# Editing a minibinder against a Rothia ABC transporter ATP-binding protein

A histidine sits in a loop of the target, an ABC transporter ATP-binding protein from Rothia, with the aromatic side chains of a 71-residue minibinder gathered around it.

Target sequence: MLVVRDIWASGRHNPLFGPTSFEVEPGEVLIIQADSQLERTALSLTLTGRMKPSGGSVTFEDPETEQEKKVSMKLLRKRSELIDSPNVNEPENHMRVRDYVSEMLSYTMGSLRRPRSAKWLAEHDLADLDNLWNEQLTGDQNIRLMSALACSYTHADVLVFDTPSRHLNHTEFWLPYLRRLAEDPDHPRIVIAVVPHISSKWHGKRAVVGDAHQDTSLSAKSQTGILETVDETVEERAS

Starting binder: MSEKEKEEAIKIMIKLYKKAMKKRRKLLKALKNGFDADELEKLRKEYLQSREEFYSLYKKNPDLLKFVLKR

A model of the two together, with the target as the first chain:
Amino acid sequence: MLVVRDIWASGRHNPLFGPTSFEVEPGEVLIIQADSQLERTALSLTLTGRMKPSGGSVTFEDPETEQEKKVSMKLLRKRSELIDSPNVNEPENHMRVRDYVSEMLSYTMGSLRRPRSAKWLAEHDLADLDNLWNEQLTGDQNIRLMSALACSYTHADVLVFDTPSRHLNHTEFWLPYLRRLAEDPDHPRIVIAVVPHISSKWHGKRAVVGDAHQDTSLSAKSQTGILETVDETVEERAS
Amino acid sequence: MSEKEKEEAIKIMIKLYKKAMKKRRKLLKALKNGFDADELEKLRKEYLQSREEFYSLYKKNPDLLKFVLKR
């Protein structure tokens, strides 16, 4: 179980995200709400050990012994991957899908184990994407590609999807791929999606950035089962 | 636009695209090592700025893109 307590980050002149706490186990999807893209990306970088937090703690708790071990930034980075983060590691629009696959595999696999991108695409039933430009990917094609890449990251026990809702407004279109990654019987994973709003249909694990003082989760939802996401609201009521 | 002006625009676009991709590779390599927030923001800004230089020229010459992106 990954245990995160009061993790927060600040830049030189401004806060990046407020204190955030949660617990999540392998085999689970956790959805975290953060209002701004800056908050979502900073949190996603921190949870993958790629950015140093300003405070708080990250531990692994053994579910059988309940013993907690502190998780270093280096260990978290080694055991996690950041998926499709806007303006960080998302596909470049004017890059071909095959070149993006080659890029991602080159940073996650050793050269002796790394297949050519065309072979990799064929093996994952994505050969039809090979010659597409990344800007031509539909939201469905994008989440299929990202999910297949995530499956190839055999070192990663923690996957963090930064704002997957930007490609598919309805949570029901991207969430099944994240569940499949988490619930893989051969490799159970912690899968985290960081989103602007949590769907009202989501009944799994959730957290809200700075949740000790978050009026949005209390005032807007008021009742059990009223954790409606702005993604769902924006899609249905975009005006 | 003359053929000479088209050829010059293509050369500049190729140069700007290669610059942006070099900055992108630097950022992605740095993510493997972990950085503080200020270091990551510097690398991210350099990539985004170089990318925007390419996009600005591409938007003025969208028909030339096929000559720039050869892979």
């Amino acid at each position: 179980m990954l245990v995160v307590r009061d993790i927060w980050a600040s830049g030189r002149h401004n806060p990046l995200f407020g204190p955030t706490s949660f617990e999540v186990e392998p085999g689970e999807v956790l959805i975290i709400q953060a209002d701004s893209q800056l908050e979502r990306t900073a949190l996603s970088l921190t949870l993958t050990g790629r950015m140093k937090p300003s405070g708080g703690s990250v531990t692994f708790e053994d579910p059988e012994t309940e013993q907690e071990k502190k998780v270093s930034m280096k260990l978290l980075r080694k055991r996690s991957e950041l998926i499709d983060s806007p303006n960080v590691n998302e596909p470049e629009n004017h890059m071909r899908v095959r070149d993006y696959v080659s890029e991602m595999l080159s940073y996650t696999m050793g050269s002796l184990r790394r297949p050519r991108s065309a072979k990799w695409l064929a093996e994952h039933d994505l050969a039809d994407l090979d010659n597409l430009w990344n800007e031509q990917l539909t939201g469905d094609q994008n989440i299929r590609l990202m999910s297949a890449l995530a499956c190839s990251y055999t070192h990663a026990d923690v996957l963090v999807f930064d704002t997957p809702s930007r490609h598919l407004n309805h949570t029901e279109f991207w969430l099944p791929y994240l569940r499949r990654l988490a619930e893989d019987p051969d490799h159970p994973r912690i899968v985290i999606a960081v989103v602007p709003h949590i769907s009202s249909k989501w009944h799994g694990k959730r957290a809200v950035v700075g949740d000790a003082h978050q009026d949005t989760s209390l005032s807007a939802k008021s009742q059990t089962g009223i954790l409606e996401t702005v993604d769902e609201t924006v899609e249905e009521r975009a005006s | 636009m003359s053929e000479k002006e088209k050829e010059e625009a293509i050369k500049i676009m190729i140069k700007l695209y290669k610059k942006a991709m070099k900055k992108r590779r630097k950022l992605l390599k740095a993510l493997k090592n972990g950085f503080d927030a200020d270091e990551l923001e510097k690398l991210r800004k350099e990539y985004l700025q170089s990318r925007e230089e390419f996009y600005s020229l591409y938007k003025k010459n969208p028909d030339l893109l096929k000559f720039v992106l050869k892979r």

That histidine is H94, and the binder's rings are Y17 on helix 1 and F54, Y55 and Y58 on helix 2. The same helices cover the target loop leading up to H94 and reach the target's R50, M51, R77 and Y107.

All structures and binding effects here are computed estimates that await experimental confirmation. Edits always name binder residues, and each candidate is compared with the baseline, the best design so far.

## Y55E + R71N

What happens to binding with Y55E + R71N? It is predicted to stay put, and the baseline stands.

On helix 2, Y55 hydrogen-bonds to target E92 and rests against H94. Glutamate bonds to H94 instead, but brings its negative charge near E92. At the binder's tail, asparagine gives up a salt bridge to target D99. Neither original side chain appears essential.

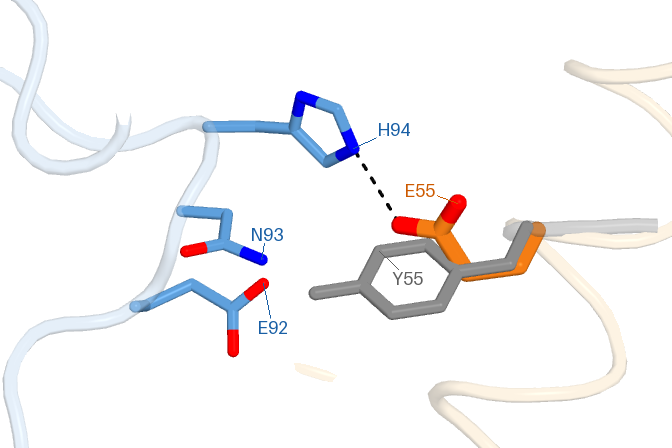
Y55E beside target E92, N93 and H94, with the old side chain gray, the new one orange and target residues blue. These views use one predicted model apiece and draw its polar contacts as dashes; the text counts only contacts that most of the models share.

## L28M + G34S + R71Y

Is the L28M + G34S + R71Y version a better binder than the baseline? No, it is modelled as a poorer one and is dropped.

On helix 1, methionine keeps L28's contacts with target N89 and Y107 but loses E103. Loop residue S34 only grazes the target, and Y71 forfeits the bridge to target D99. Binder L27 and L31 also leave target V88, so looser packing may contribute.

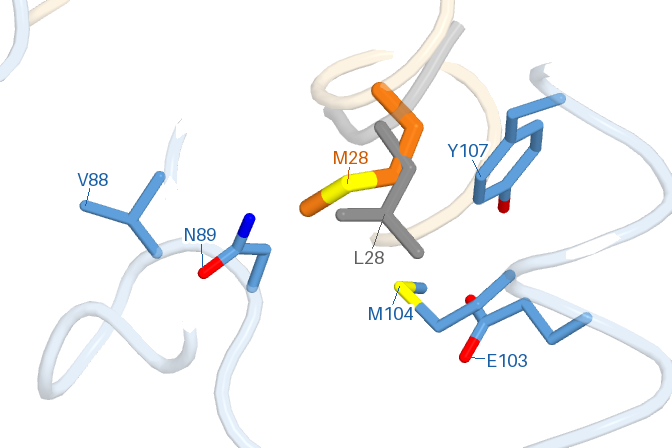
L28M among target N89, E103 and Y107.

## L28Y + K32R + Y58R

Does L28Y + K32R + Y58R hold the target more firmly than the baseline does? No, less firmly by prediction, so it is set aside.

Y28 and R32 add hydrogen bonds to the target backbone, and R58 forms a salt bridge with target E135. However, R32 approaches the like-charged target R50, and target H94 loses an aromatic neighbour. These costs may outweigh the new bonds.

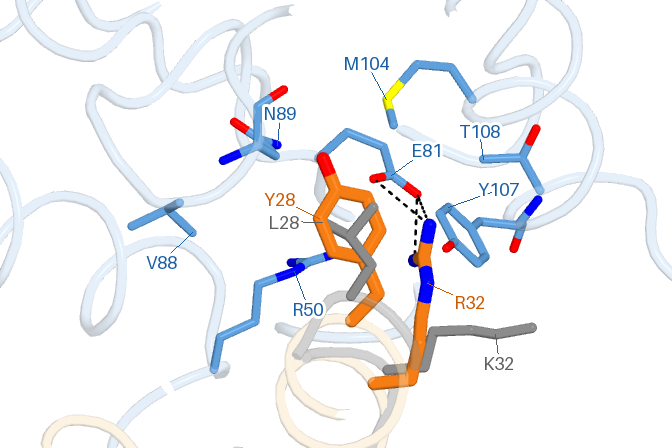
L28Y and K32R near target R50, N89, M104 and Y107.

## M21F + N33A + R51F

Does M21F + N33A + R51F raise, lower or preserve binding? It preserves predicted binding, leaving the baseline unchanged.

F21 extends helix 1's packing to target M95. A33 keeps the hydrogen bond to target R77, which needs only the binder's backbone. F51 still lies against target E92 but surrenders that salt bridge and a bond to N87. Gains and losses may cancel.

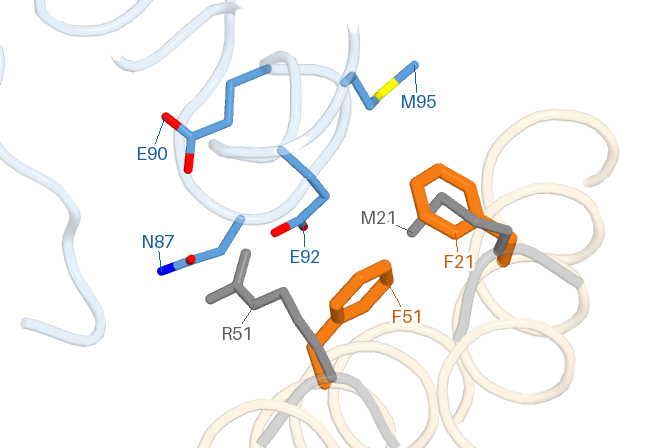
R51F and M21F with target N87, E92 and M95.

## L28F + G34P + Y47R

Is binding lost with L28F + G34P + Y47R? Yes, computed binding declines sharply, and the edits are discarded.

F28 keeps leucine's partners, and R47 gains a salt bridge to target E92. P34 presses on target K52 and R77, while its neighbours N33 and F35 lose their backbone bonds to target R77 and R50. Rigid proline may distort a loop that flexible glycine accommodates, though its effect is not isolated.

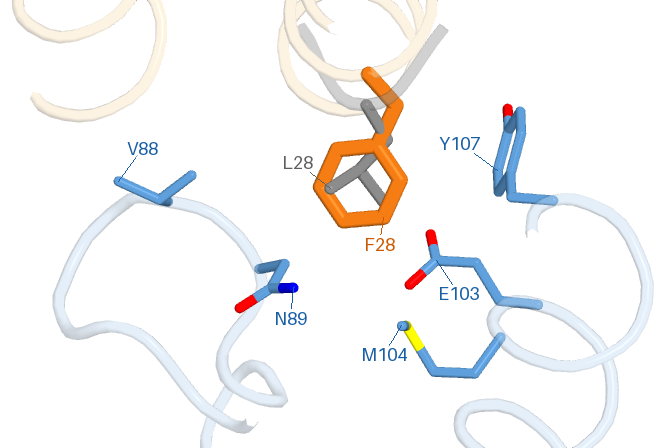
L28F among target N89, E103 and Y107.

## L28I + D38N + L69E

What does L28I + D38N + L69E do to binding? Predicted binding holds level, and the baseline stays.

I28 retains target N89 and Y107, N38 bonds to the backbone of target R12, and E69 pairs with target R96. These gains may offset lost packing on target V88. Isoleucine matches leucine in size, which may suit position 28 better than longer or bulkier groups.

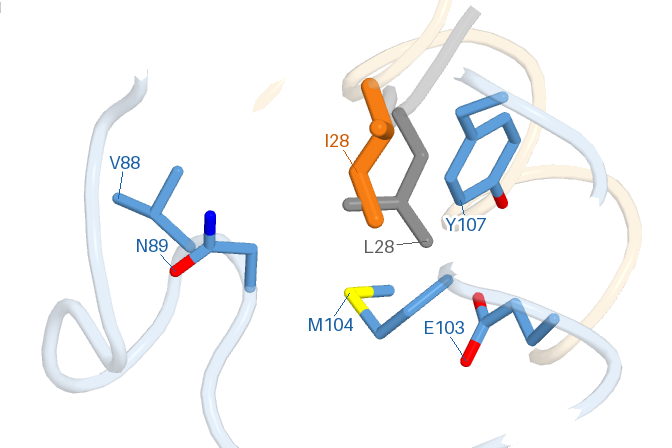
L28I beside target V88, N89 and Y107.

## K29L + L40V

Does K29L + L40V make a better binder? No, it is modelled on par with the baseline, which remains.

L29 settles against target Y107, which lysine only brushes. On helix 2, the smaller V40 still reaches target M51. Elsewhere, binder L31 moves from target V88 to L45, so the hydrophobic packing seems merely rearranged.

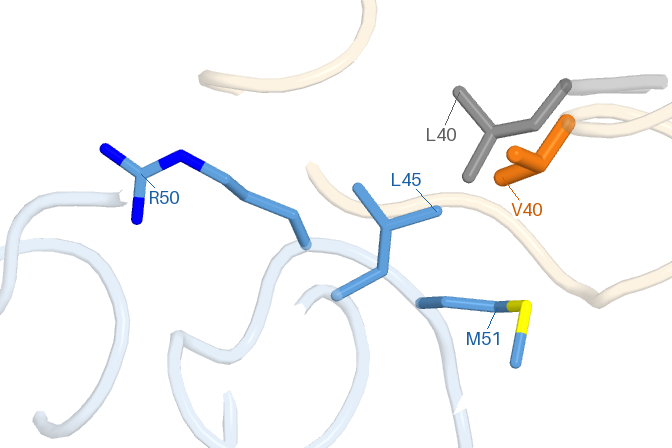
L40V near target L45, R50 and M51.

## Y47M + F54Y

Is the target bound more firmly with Y47M + F54Y? Yes, more firmly in the prediction, and this candidate becomes the baseline.

Y54 keeps a ring against target H94 and adds a hydrogen bond to it, which tyrosine's hydroxyl makes possible. M47 gives up a bond to target E92, while binder M21 and R24 gain packing on target M95. The bond to H94 is a plausible cause, but neither edit is tested alone.

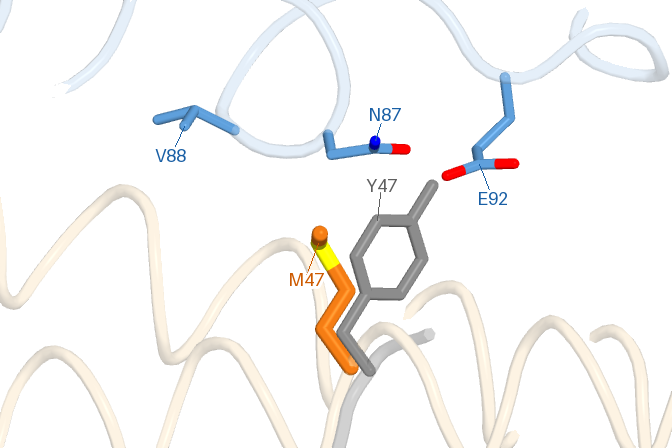
Y47M beside target N87, V88 and E92.

## Y17P + R44T

Is binding raised, lowered or preserved by Y17P + R44T? Predicted binding is greatly lowered, so neither edit is kept.

Y17 lies against target H94 and bonds to its backbone. Proline does neither, and the binder shifts on the target. Lacking a backbone NH, proline probably also disrupts helix 1. Position 44 has only a glancing contact with target N87 either way.

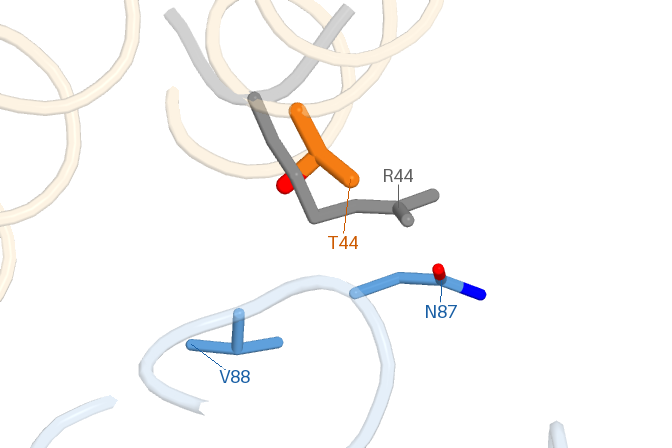
R44T near target N87 and V88.

## L31H + R44M

Does L31H + R44M cost any binding? Yes, modelled binding declines, and the baseline holds.

H31 adds a hydrogen bond to target R50 and contact with V88, while M44 stays peripheral. Meanwhile, binder Y17 loses packing on target H94, and binder R24 loses its bond to target N89. A polar ring may fit poorly in leucine's place, though the contacts do not settle the cause.

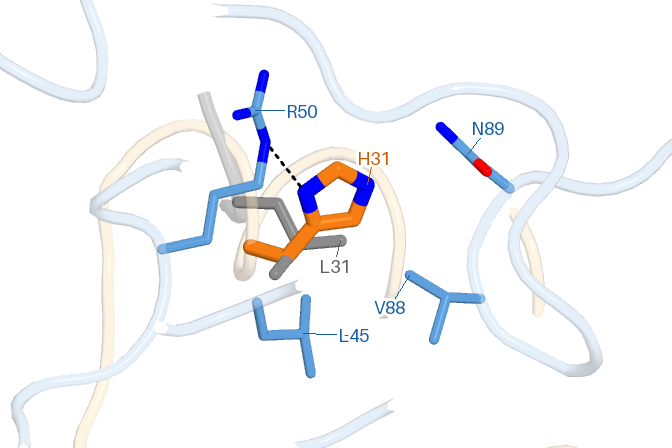
L31H among target L45, R50 and V88.

## R24E + L48V

What happens to binding if R24E + L48V is introduced? It is expected to stay put, and the baseline is retained.

R24 bonds to the target backbone at N89 and E90 and forms a salt bridge with E103. Glutamate loses all of this and faces a like charge, while V48 still meets target N87. The binder shifts, and its F35 gains backbone bonds to target R50 and K52, which may compensate.

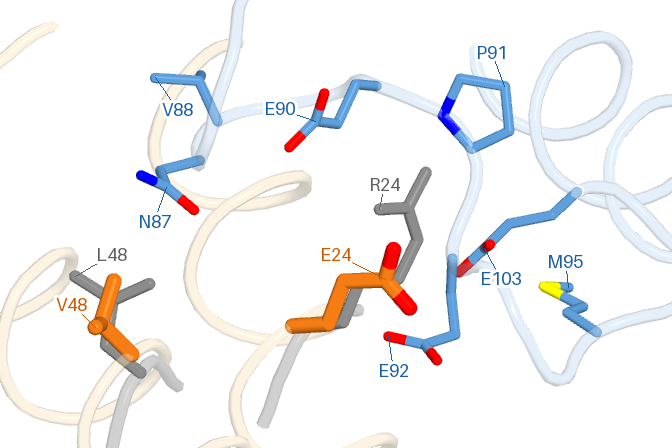
R24E and L48V with target N87, E90 and E103.

## R25P + Y58L

Is the R25P + Y58L version the better binder? No, it is predicted to be far poorer and is rejected.

R25 hardly engages the target, so any harm from proline probably comes through distorting helix 1. L58 largely loses tyrosine's contact with target H94, and binder Y55 stops packing there too. Either edit could be responsible.

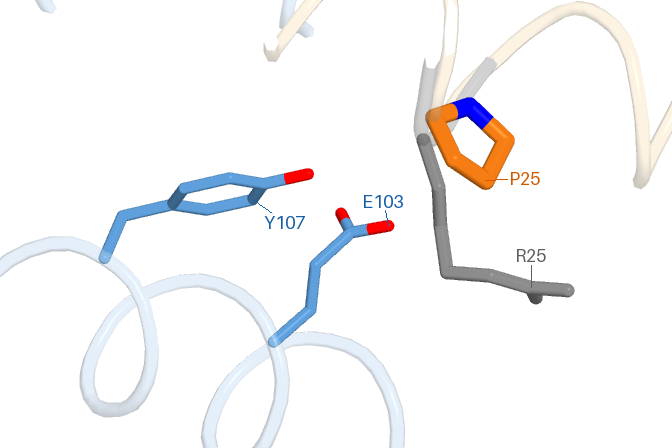
R25P near target E103 and Y107.

## L31M + Y55W + L69M

Does L31M + Y55W + L69M grip the target more firmly? No, about as firmly in the model, so the baseline continues.

M31 keeps target R50 and adds V88. W55 loses the bond to target E92 but covers N93 and H94, and M69 stays against target H94 and W133. Each replacement preserves hydrophobic or aromatic character, which may explain the tolerance.

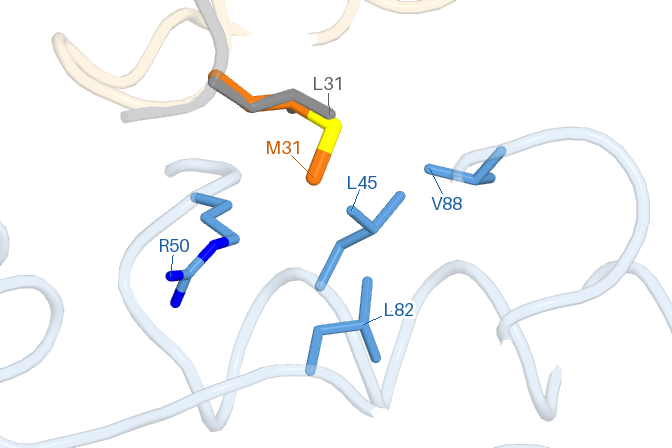
L31M among target L45, R50 and V88.

## K29S + L69Y

Does K29S + L69Y raise binding, lower it or preserve it? The prediction is that it preserves it, and the edits are not adopted.

The short S29 mostly lets go of target Y107. In the binder's tail, Y69 leaves target H94, keeps W133, and hydrogen-bonds to D99 and the R96 backbone. The exchange appears roughly even.

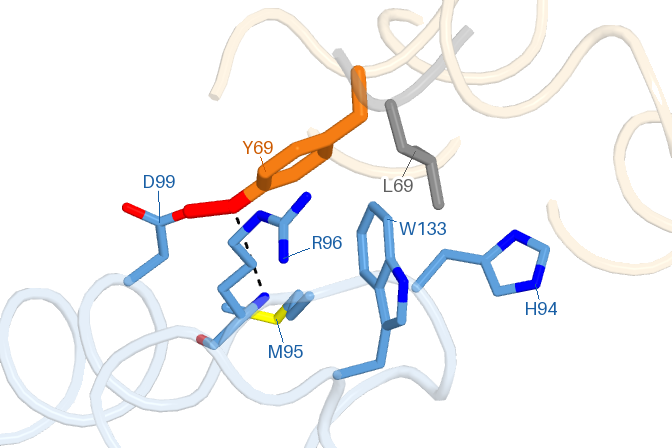
L69Y beside target H94, R96, D99 and W133.

## R25K + Y55E + L69A

Is binding lost with R25K + Y55E + L69A? No, computed binding is preserved, and the baseline is unchanged.

K25 remains marginal, and A69 still touches target W133. E55 bonds to target N93 despite the like charge of nearby E92. Binder Y54 loses its hydrogen bond to target H94, a caution against treating that bond as indispensable.

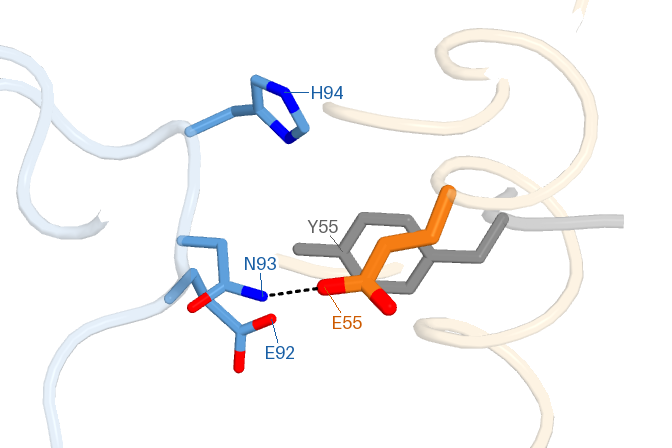
Y55E with target E92, N93 and H94.

## K32I + L69E

How does binding respond to K32I + L69E? It stays level in the prediction, so the baseline carries on.

I32 keeps the bond to target R77, made through the binder's backbone, and adds nonpolar contact with target Y107. E69 again trades target H94 for a salt bridge with R96, without evident benefit.

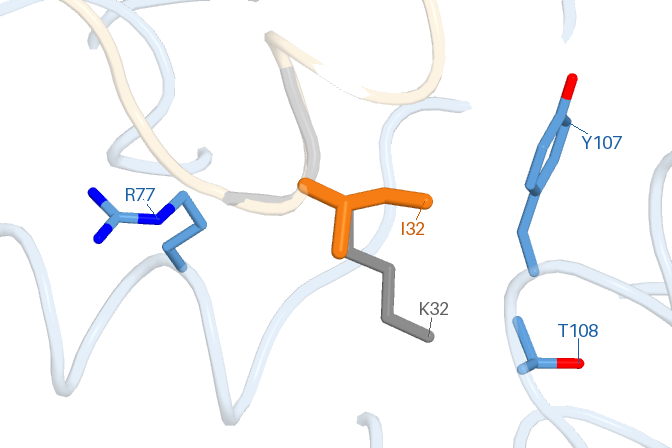
K32I near target R77, Y107 and T108.

## Y17W + F35V + R44Q

Does Y17W + F35V + R44Q give a better binder than the baseline? Yes, it is predicted to be better and becomes the new baseline.

W17 gives up tyrosine's hydrogen bond but spreads its larger ring across target E92, H94 and M95. Where F35 has no stable contact, V35 pairs its backbone with that of target R50 and K52. Q44 bonds to the backbone of target N87, which arginine only skims. Any of the three could contribute.

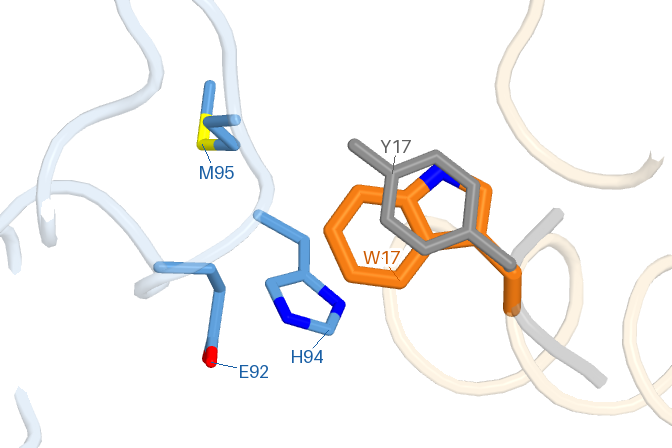
Y17W beside target E92, H94 and M95.

## A20L + A37V + E41Q

Does A20L + A37V + E41Q leave the target more firmly bound? No, about as firmly by prediction, and the baseline stands.

The larger L20 and V37 reach target E92 and M51 respectively, while Q41 makes only faint contact. Binder V35 and D38 lose their bonds to the target backbone, perhaps cancelling the added packing.

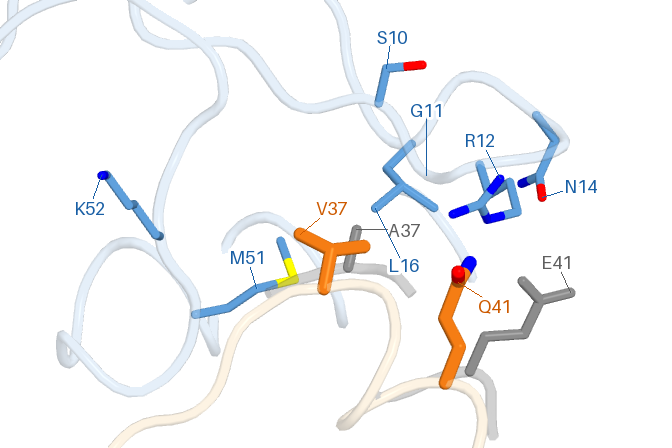
A37V and E41Q near target G11, R12, L16 and M51.

## Y17W + F35V + R44Q + Y47M + F54Y

The best design overall carries these five edits. It is predicted to bind better than the start, with a confidently modelled interface.

Final binder: MSEKEKEEAIKIMIKLWKKAMKKRRKLLKALKNGVDADELEKLQKEMLQSREEYYSLYKKNPDLLKFVLKR

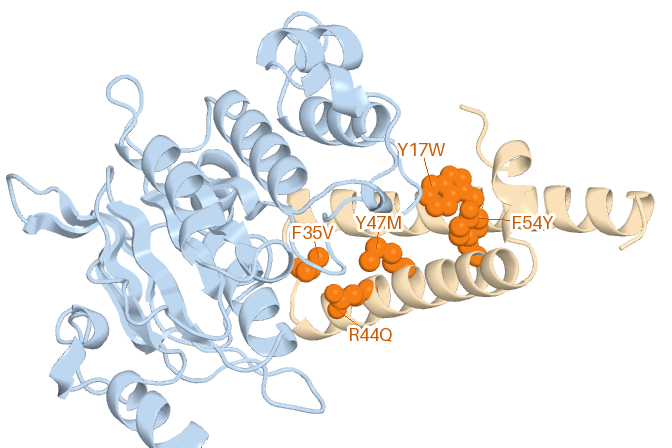
The final complex, with the target pale blue, the binder pale orange and side chains that differ from the start as orange spheres.

## What this target wants from a binder

The predictions favor aromatic side chains around target H94: tryptophan at binder position 17 and tyrosine at 54 and 58. They also favor leucine-sized aliphatic groups at 28, against target N89 and Y107, and nonpolar ones at 31 and 40, near target L45, R50 and M51. Binder V35 and Q44 add hydrogen bonds to the target backbone and M47 rests on target N87, although each is favored only in combination with other edits.

Binder positions 29, 55 and 69 accept varied chemistry, and individual salt bridges, even those of R24 and R51, appear replaceable. The clearest thing to avoid is proline in helix 1 or the following loop, since every large predicted loss includes one. Longer or aromatic groups at 28, histidine at 31, and replacement of G34 or Y58 also accompany weaker predicted binding, always alongside other edits.